# A nanobody against the N-terminal face of mannose-1-phosphate guanylyltransferase

A lysine just after the first methionine marked this site on mannose-1-phosphate guanylyltransferase from Bacteroidota. It offered a positive charge on a long hydrocarbon stem, near a patch of proline, methionine and leucine. All structures and effects on binding described here came from computer prediction, and none was measured at the bench.

Target sequence: MKPELKYIELKSGFGDTGPAWIGMAEFSKSGRTVYFNGKALKNSNAQGIAGNYYDIESGDEYWVSGIKKNGTDRHWAGGGKVMIDRNVVDLYLSLVDFNMLDKNRFDLVDILPTEKQKFAELENQKLN

Starting nanobody: QVQLQESGGGLVQPGGSLRLSCAASGSIFGLLYIGWYRQPPGKQREWVATIIGGTLTFYADSVKGRFAISRDNAKNTVYLQMNDLKPEDTAVYYCNAETRTSESWGQGTQVTVSS

Structure prediction before any mutation:
Amino acid sequence: MKPELKYIELKSGFGDTGPAWIGMAEFSKSGRTVYFNGKALKNSNAQGIAGNYYDIESGDEYWVSGIKKNGTDRHWAGGGKVMIDRNVVDLYLSLVDFNMLDKNRFDLVDILPTEKQKFAELENQKLN
Amino acid sequence: QVQLQESGGGLVQPGGSLRLSCAASGSIFGLLYIGWYRQPPGKQREWVATIIGGTLTFYADSVKGRFAISRDNAKNTVYLQMNDLKPEDTAVYYCNAETRTSESWGQGTQVTVSS
């Protein structure tokens, strides 16, 4: 399954104001695990409280979604800048209805590829 | 609409190399993903490699370290350099491009790795 550009937001402990990223997500062969920013996020199968994925190491819940054309990926009740991987800015701008990033809404960051092999044993565990 | 044409397939011995090309007709401006898939004999089509933003590259585990994807924007062409080819790399290779509103596929080029 090819990598895809995703919006990813930490939910545990934050509601709609937690850290959020836009970057390339990689997937397990089955598509059930998302690898991003040094983490492996497994689909909650609609069993999460605040998110649709959980970090297999910490248990923290995340919201993972596609990219909205109008740039309103964060819930309207929330706030704060979204961290965007500088390597995907041109791709992101090709998806949205604006042609430049608002510096008040986005921070440029570097997101390194996730080493998927370190998660192999944990990924085979079932959701509790 | 973007139209894609693959070339560079052929018969090669194990351990050999081939370079596939995917020429795009029309504007590639706004393309989200450009990449390669392959369909081995009797199997489903599988993802091989993707390039984003000219330098951001991703590979399936089975080809990582052996294949390299690159892009020449001036020629509207994407390449797949395939090194250390193995019999299991035998497949029809397809170029794929996704835009905001559509997806385009090439016709495919046959790669056969056999002694």
């Amino acid at each position: 399954m090819k990598p895809e550009l995703k919006y990813i937001e930490l939910k545990s402990g934050f509601g709609d104001t937690g850290p959020a990223w836009i970057g390339m997500a990689e997937f397990s062969k089955s598509g059930r695990t998302v690898y991003f920013n040094g983490k492996a996020l497994k689909n909650s199968n609609a069993q999460g409280i605040a998110g649709n994925y959980y970090d297999i190491e910490s248990g923290d819940e995340y919201w993972v979604s596609g990219i909205k054309k109008n740039g309103t990926d964060r819930h309207w009740a929330g706030g704060g800048k979204v961290m965007i991987d500088r390597n995907v800015v041109d791709l992101y701008l090709s998806l949205v209805d604006f042609n430049m990033l608002d510096k008040n809404r986005f921070d440029l960051v570097d997101i390194l590829p996730t080493e998927k092999q370190k998660f192999a044993e944990l990924e085979n565990q079932k959701l509790n | 609409q973007v139209q894609l044409q693959e070339s560079g397939g052929g018969l090669v011995q194990p351990g050999g190399s081939l370079r596939l090309s995917c020429a795009a007709s029309g504007s590639i401006f706004g393309l989200l993903y450009i990449g390669w898939y392959r369909q081995p004999p009797g199997k489903q089509r599988e993802w091989v490699a993707t390039i984003i933003g000219g330098t951001l590259t991703f590979y399936a585990d089975s080809v990582k370290g052996r294949f390299a994807i690159s892009r020449d924007n001036a020629k509207n062409t994407v390449y797949l350099q395939m090194n250390d080819l193995k019999p299991e790399d035998t497949a029809v290779y397809y170029c794929n491009a996704e835009t905001r509103t559509s997806e385009s596929w090439g016709q495919g080029t046959q790669v056969t790795v056999s002694s």

Residues are numbered sequentially along each chain rather than by an antibody scheme. A script made each variant from the parent, meaning the best design up to that point.

## CDR2 and the target's Pro3–Met24 patch

Phe58His changed a CDR2 residue whose ring lay against target Pro3, Met24 and Glu26. Predicted affinity fell steeply, and the starting design remained the parent. The variant could not be placed on the target with confidence, so its contacts were unknown. A smaller, more polar ring was probably a poor partner for proline and methionine.

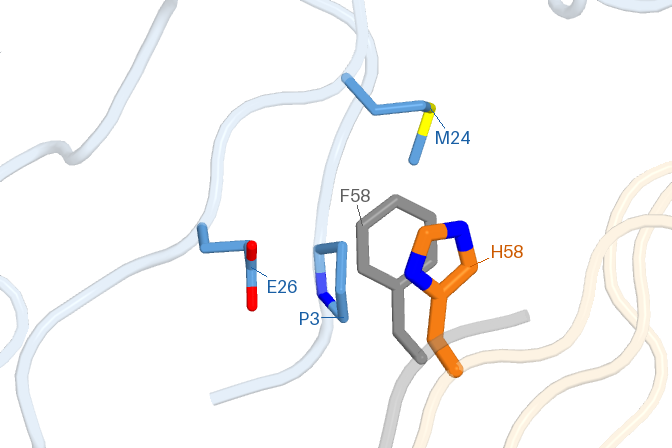
Phe58His, with the old side chain in gray, the new one in orange, and target Pro3, Met24 and Glu26 in blue. The close-ups each come from a single predicted structure, whose polar contacts are dashed; the discussion ignores those that don't recur across predictions.

## CDR3, the N-terminal lysine and the helix

Glu98Leu replaced the CDR3 glutamate that formed a salt bridge with target Lys2. It was predicted to strengthen binding, and the variant became the parent. Leu98 found no lasting partner, but the nanobody shifted. Its Tyr33 and Thr55 hydrogen-bonded to target Lys2 and Asn87, respectively, and its Leu56 reached target Pro113. Tyr33 lost target Met24 and the Leu5 backbone, while binder Ile52 left target Leu91. The gain may have come from this rearrangement more than from leucine itself.

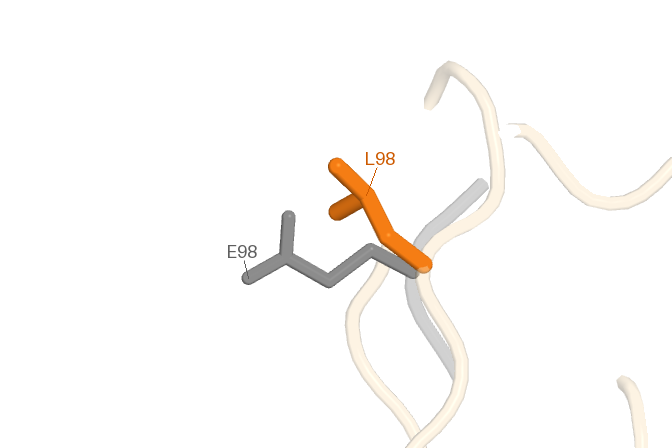
Glu98Leu, with the old binder laid onto the new pose and no target residue near enough to draw.

Gly53Ile and Arg100Lys came together. In the parent, CDR2 Gly53 grazed target Asn87, and CDR3 Arg100 rested on target Ser94. Predicted binding improved, and both were carried forward. Ile53 packed against Leu91 on the target helix, whereas Lys100 made only glancing contacts. Binder Leu32 gained target Leu95, Ile52 returned to target Leu91, and Tyr33 recovered its backbone hydrogen bond, as the contacts gained in the earlier shift disappeared. Better cover of the helix leucines was a plausible cause, though neither substitution was tested alone.

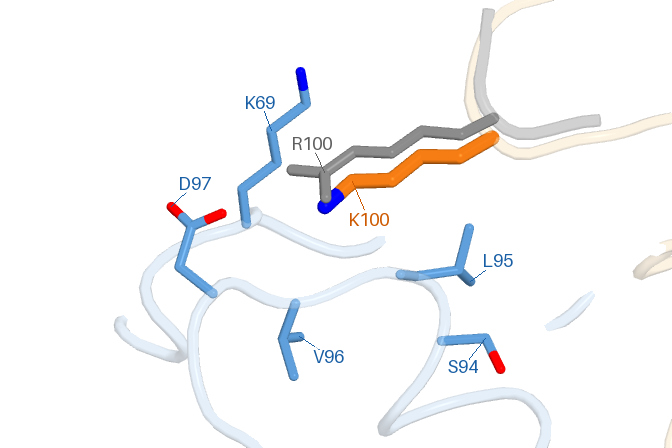
Arg100Lys near target Lys69, Ser94, Leu95, Val96 and Asp97, with the old binder laid onto the new pose.

## CDR2 beside target Met24 and Glu26

Phe58Tyr added a hydroxyl to the binder ring that covered target Pro3, Met24 and Glu26. The variant scored below the parent and was dropped. Tyrosine touched the same residues, so the contacts did not explain the loss. Partly burying a hydroxyl may have carried a cost.

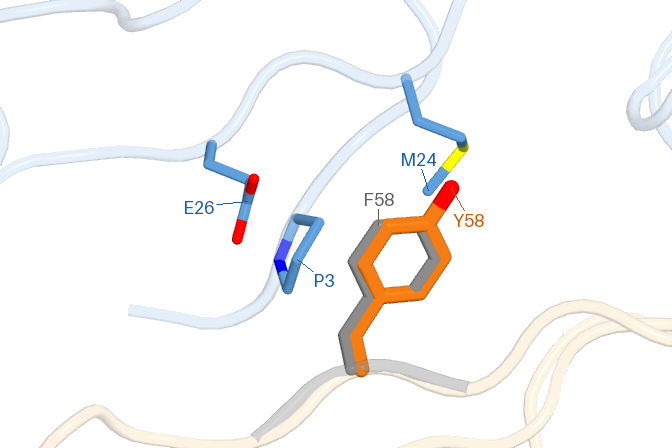
Phe58Tyr beside target Pro3, Met24 and Glu26.

Phe58Met exchanged that ring, on the same target patch, for a flexible chain. It was predicted to weaken binding and was not kept. Met58 retained the ring's partners, and binder Lys100 gained a hydrogen bond to the target Ser94 backbone. However, binder Leu32 left target Leu95, and Tyr33 lost its bond to the target Leu5 backbone. Nonpolar character alone seemed insufficient here, and shape or rigidity probably also mattered.

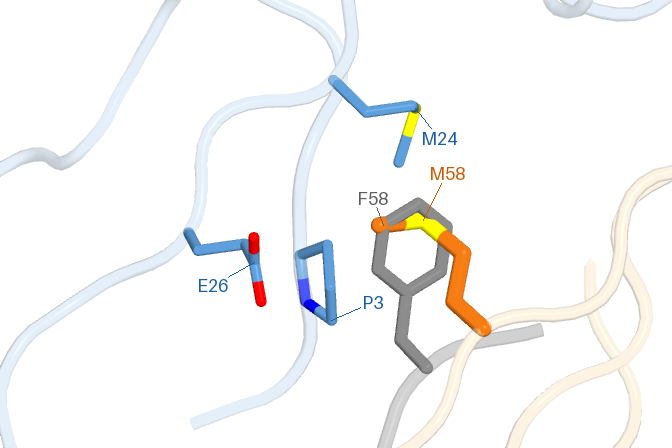
Phe58Met beside target Pro3, Met24 and Glu26.

## Around target Lys2

Leu98Glu restored the original CDR3 residue where leucine only brushed target Lys2. Predicted affinity rose, making this variant the parent. The salt bridge to Lys2 returned, and binder Lys100 settled against target Lys69 and Leu95. Opposite substitutions had thus each been favored in turn, suggesting that the value of glutamate depended on its surroundings, which now included Ile53 and Lys100.

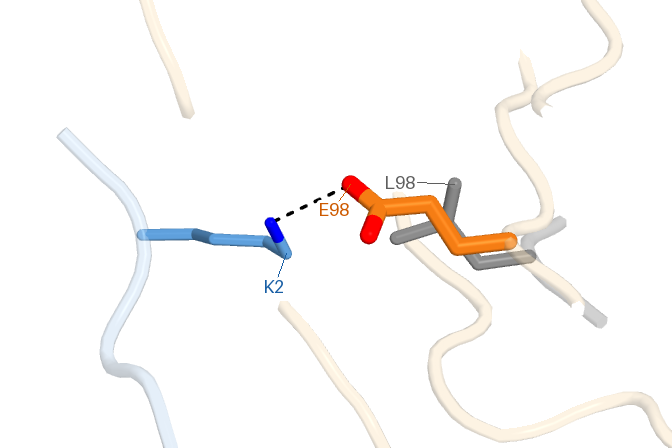
Leu98Glu next to target Lys2.

Ile52Leu, Phe58Leu and Glu98Asp were combined. Binder Ile52 had touched target Met24 and Leu91, Phe58 had covered the Pro3 patch, and Glu98 had paired with target Lys2. Predicted binding was greatly reduced, so the parent stayed. Leu52 kept the same partners, Leu58 lost target Glu26, and Asp98 scarcely reached Lys2. Binder Tyr33 also lost target Glu4 and its backbone bond. Aspartate, one carbon shorter, was probably too short for the salt bridge, but its share of the loss was not isolated.

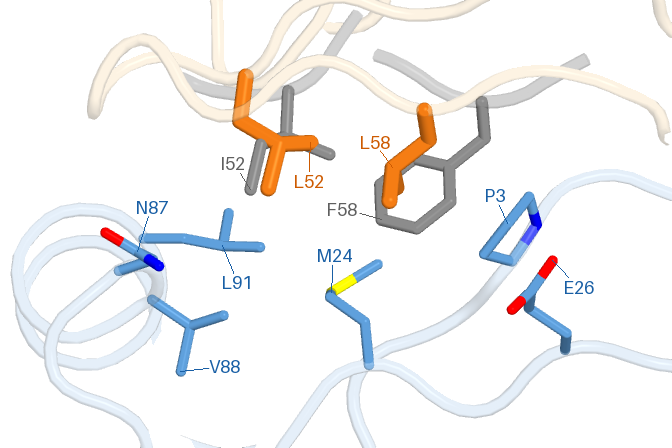
Ile52Leu and Phe58Leu among target Pro3, Met24, Glu26, Asn87, Val88 and Leu91.

Tyr33Val and Glu98Tyr altered neighbors of target Lys2. Glu98 supplied its salt bridge, while CDR1 Tyr33 lay against target Lys2, Glu4 and Leu91 and bonded to the Leu5 backbone. The pair was predicted to destabilize the complex severely and was discarded. Val33 reached only Leu91, Tyr98 had no stable contact, and binder Leu32 and Ile53 lost packing on the helix. Removing both the ring and the charge likely left the lysine poorly held.

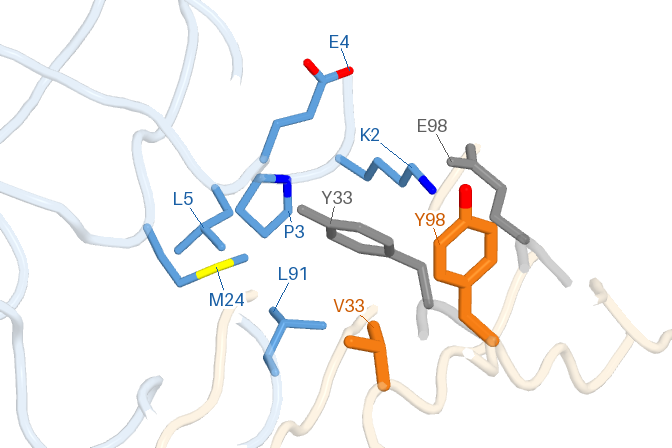
Tyr33Val and Glu98Tyr with target Lys2, Pro3, Glu4, Leu5, Met24 and Leu91.

## The nonpolar center

Leu32Ala, Ile52Leu and Phe58Trp changed side chains across the center. CDR1 Leu32 had contacted target Leu91 and Leu95, Ile52 had spanned target Met24 and Leu91, and Phe58 had sat on the Pro3 patch. The variant scored far below the parent and was set aside. Ala32 kept only Leu95, while Leu52 and Trp58 retained their predecessors' partners. Reduced cover of Leu91 or an awkward fit of the bulky tryptophan could have contributed.

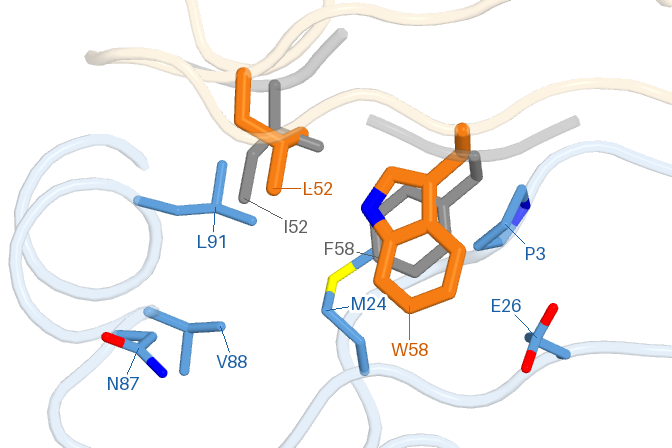
Phe58Trp and Ile52Leu among target Pro3, Met24, Glu26, Asn87, Val88 and Leu91.

Leu56Tyr and Phe58Leu were paired in CDR2, where Leu56 met target Asn87 and Phe58 met target Pro3, Met24 and Glu26. Predicted binding was essentially unchanged, and the parent was retained. Tyr56 stayed on Asn87, and Leu58 held Pro3 and Met24. Binder Asp61 approached the like charge of target Glu26, and both Leu32 and Tyr33 in CDR1 lost some contact. A branched nonpolar residue therefore appeared tolerable at position 58, at least alongside Tyr56.

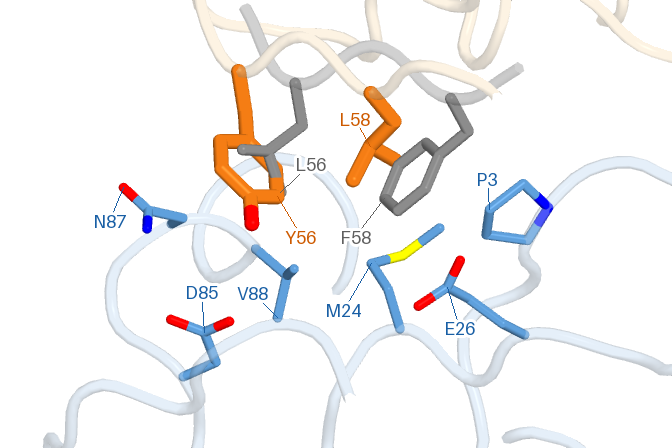
Phe58Leu and Leu56Tyr with target Pro3, Met24, Glu26, Asp85, Asn87 and Val88.

Ile52Phe, Glu98Gln and Lys100Val enlarged the binder residue on target Met24 and Leu91 and removed charges from CDR3. Glu98 had paired with target Lys2, and Lys100 with target Asp97 while lying against Lys69 and Leu95. Predicted affinity fell, and the variant was dropped. Phe52 kept the old partners and, along with binder Thr50, reached Lys2. Gln98 and Val100 made no consistent contact, and binder Tyr33 lost much of its hold. The added packing apparently did not offset these losses.

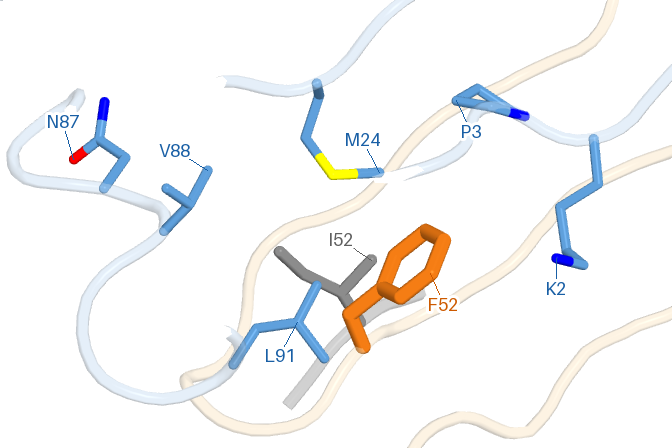
Ile52Phe among target Lys2, Pro3, Met24, Asn87, Val88 and Leu91.

Thr50Trp, Ile53Met and Phe58Tyr all fell in CDR2. Thr50 had skimmed target Lys2, Ile53 had rested on target Leu91, and Phe58 had covered the Pro3 patch. The set was predicted to weaken binding sharply and was not kept. No reliable binding orientation emerged. Phe58Tyr had already been unfavorable alone, and tryptophan may have crowded the target's N terminus, but there were no contacts to confirm this.

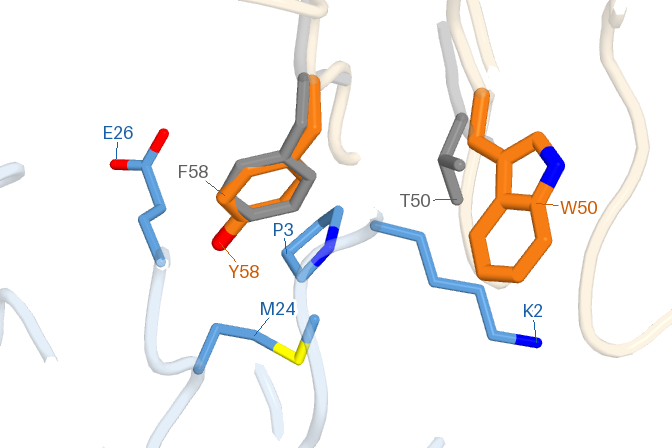
Phe58Tyr and Thr50Trp near target Lys2, Pro3, Met24 and Glu26.

## The CDR2 tip and the target's Asn87 loop

Ile53Tyr and Leu56Tyr put rings at binder positions that touched target Leu91 and Asn87, respectively. Predicted affinity fell a long way, leaving the parent in place. Tyr53 spread over target Asp90, Leu91 and Ser94, and Tyr56 over target Met24, Asn87 and Val88, while binder Lys100 left target Lys69. These broader contacts did not explain the result, although a ring at position 53 may have fitted the helix poorly.

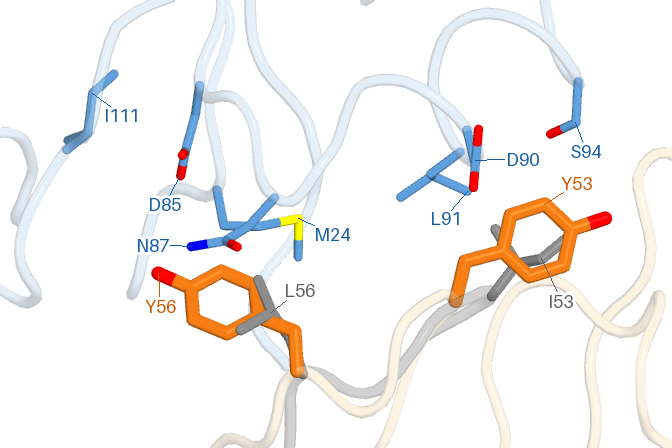
Leu56Tyr and Ile53Tyr with target Met24, Asp85, Asn87, Asp90, Leu91, Ser94 and Ile111.

Thr55Gly, Leu56Tyr and Phe58Leu were made together. Binder Thr55 had no regular partner, Leu56 touched target Asn87, and Phe58 lay on the Pro3 patch. The variant was predicted to stabilize the complex and became the parent. Tyr56 met Asn87, Leu58 met target Pro3 and Met24, and Gly55 stayed free. Binder Asp61 again neared target Glu26, and binder Leu32, Tyr33 and Ile52 each gave up some packing. Because the other two substitutions had been neutral in the same parent, the difference pointed to Thr55Gly. Glycine perhaps let the loop turn with less strain.

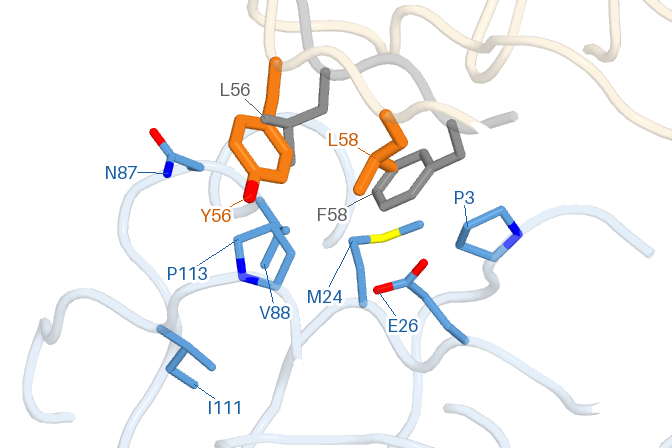
Phe58Leu and Leu56Tyr with target Pro3, Met24, Glu26, Asn87, Val88, Ile111 and Pro113.

## CDR1 and the target's Leu91 helix

Tyr33Glu and Tyr56Ser removed binder rings, the first from target Lys2 and Leu91 and the second from target Asn87. The variant scored far below the parent and was discarded. Glu33 formed a salt bridge with Lys2, and Ser56 hydrogen-bonded to the Asn87 backbone. Such polar bonds compete with water and probably could not repay the lost aromatic packing.

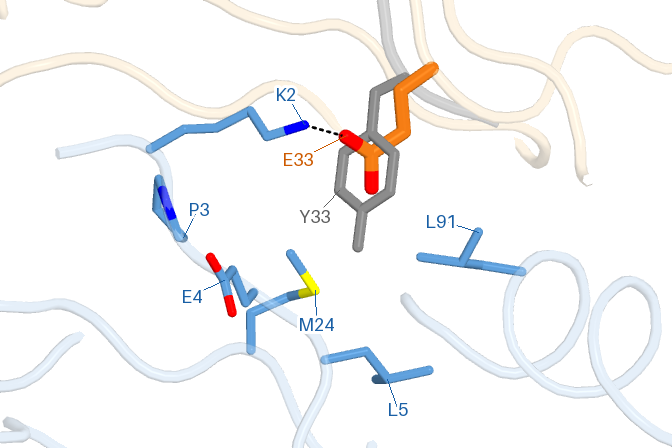
Tyr33Glu with target Lys2, Pro3, Glu4, Leu5, Met24 and Leu91.

Tyr33His and Ile53Lys changed binder residues that shared target Leu91, with Tyr33 also on target Lys2 and Ile53 on target Asp90. Predicted binding was reduced, and the parent stayed. His33 touched the target only lightly, Lys53 lay along target Asp90, Leu91 and Ser94 without a salt bridge, and binder Ile52 regained target Met24. More polar side chains likely suited the surroundings of Leu91 less well.

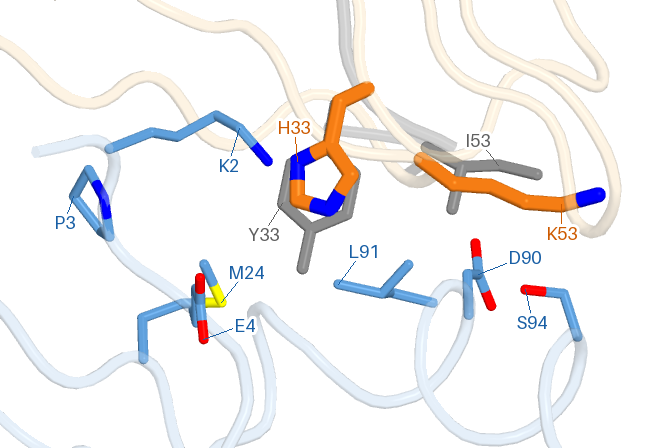
Tyr33His and Ile53Lys with target Lys2, Pro3, Glu4, Met24, Asp90, Leu91 and Ser94.

Leu32Ile and Lys100Tyr replaced binder residues resting on target Leu91 and Leu95, respectively. The pair was predicted to weaken binding and was not adopted. Ile32 kept Leu91, and Tyr100 kept Leu95 while adding packing and a hydrogen bond with target Lys69. Binder Ile53 lost target Asp90. The contacts offered no clear explanation.

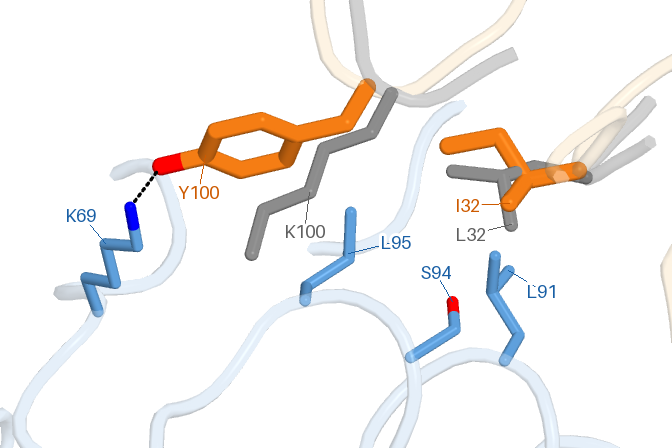
Lys100Tyr and Leu32Ile near target Lys69, Leu91, Ser94 and Leu95.

## The whole interface

The best design overall carried Gly53Ile, Thr55Gly, Leu56Tyr, Phe58Leu and Arg100Lys. Its predicted binding was greatly improved over the start, and its interface was modelled with confidence.

Final nanobody: QVQLQESGGGLVQPGGSLRLSCAASGSIFGLLYIGWYRQPPGKQREWVATIIIGGYTLYADSVKGRFAISRDNAKNTVYLQMNDLKPEDTAVYYCNAETKTSESWGQGTQVTVSS

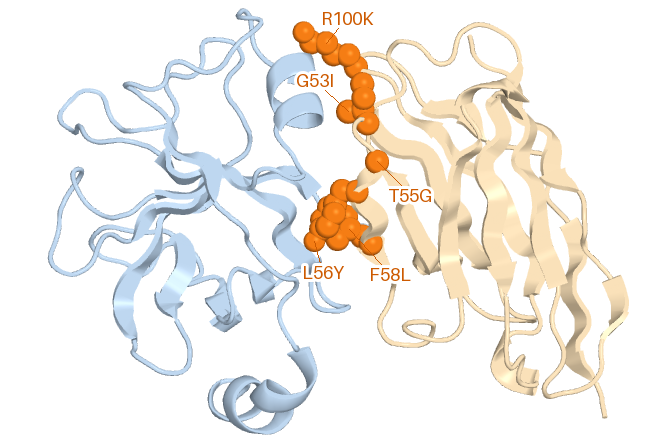
The final complex, with the target in pale blue, the binder in pale orange, and side chains that differ from the start as orange spheres.

The predictions favored a binder that surrounded target Leu91 with largely nonpolar side chains: Leu32, Tyr33, Ile52 and Ile53. At target Lys2 they favored the Tyr33 ring and, once Ile53 and Lys100 were present, a glutamate at position 98. Lys100 lay on target Leu95. Framework Trp47 covered the target's N terminus and Asp61 paired with target Lys116, though neither was varied. In CDR2, position 58 was best served by phenylalanine, or by leucine together with Gly55 and Tyr56.

The predictions disfavored histidine, tyrosine and methionine at binder position 58. On the less certain evidence of combined substitutions, they also disfavored replacing Leu32, Tyr33 or Ile52, shortening Glu98, and placing large rings at positions 50 or 53. Extra contacts or new polar bonds alone were no assurance of higher predicted affinity.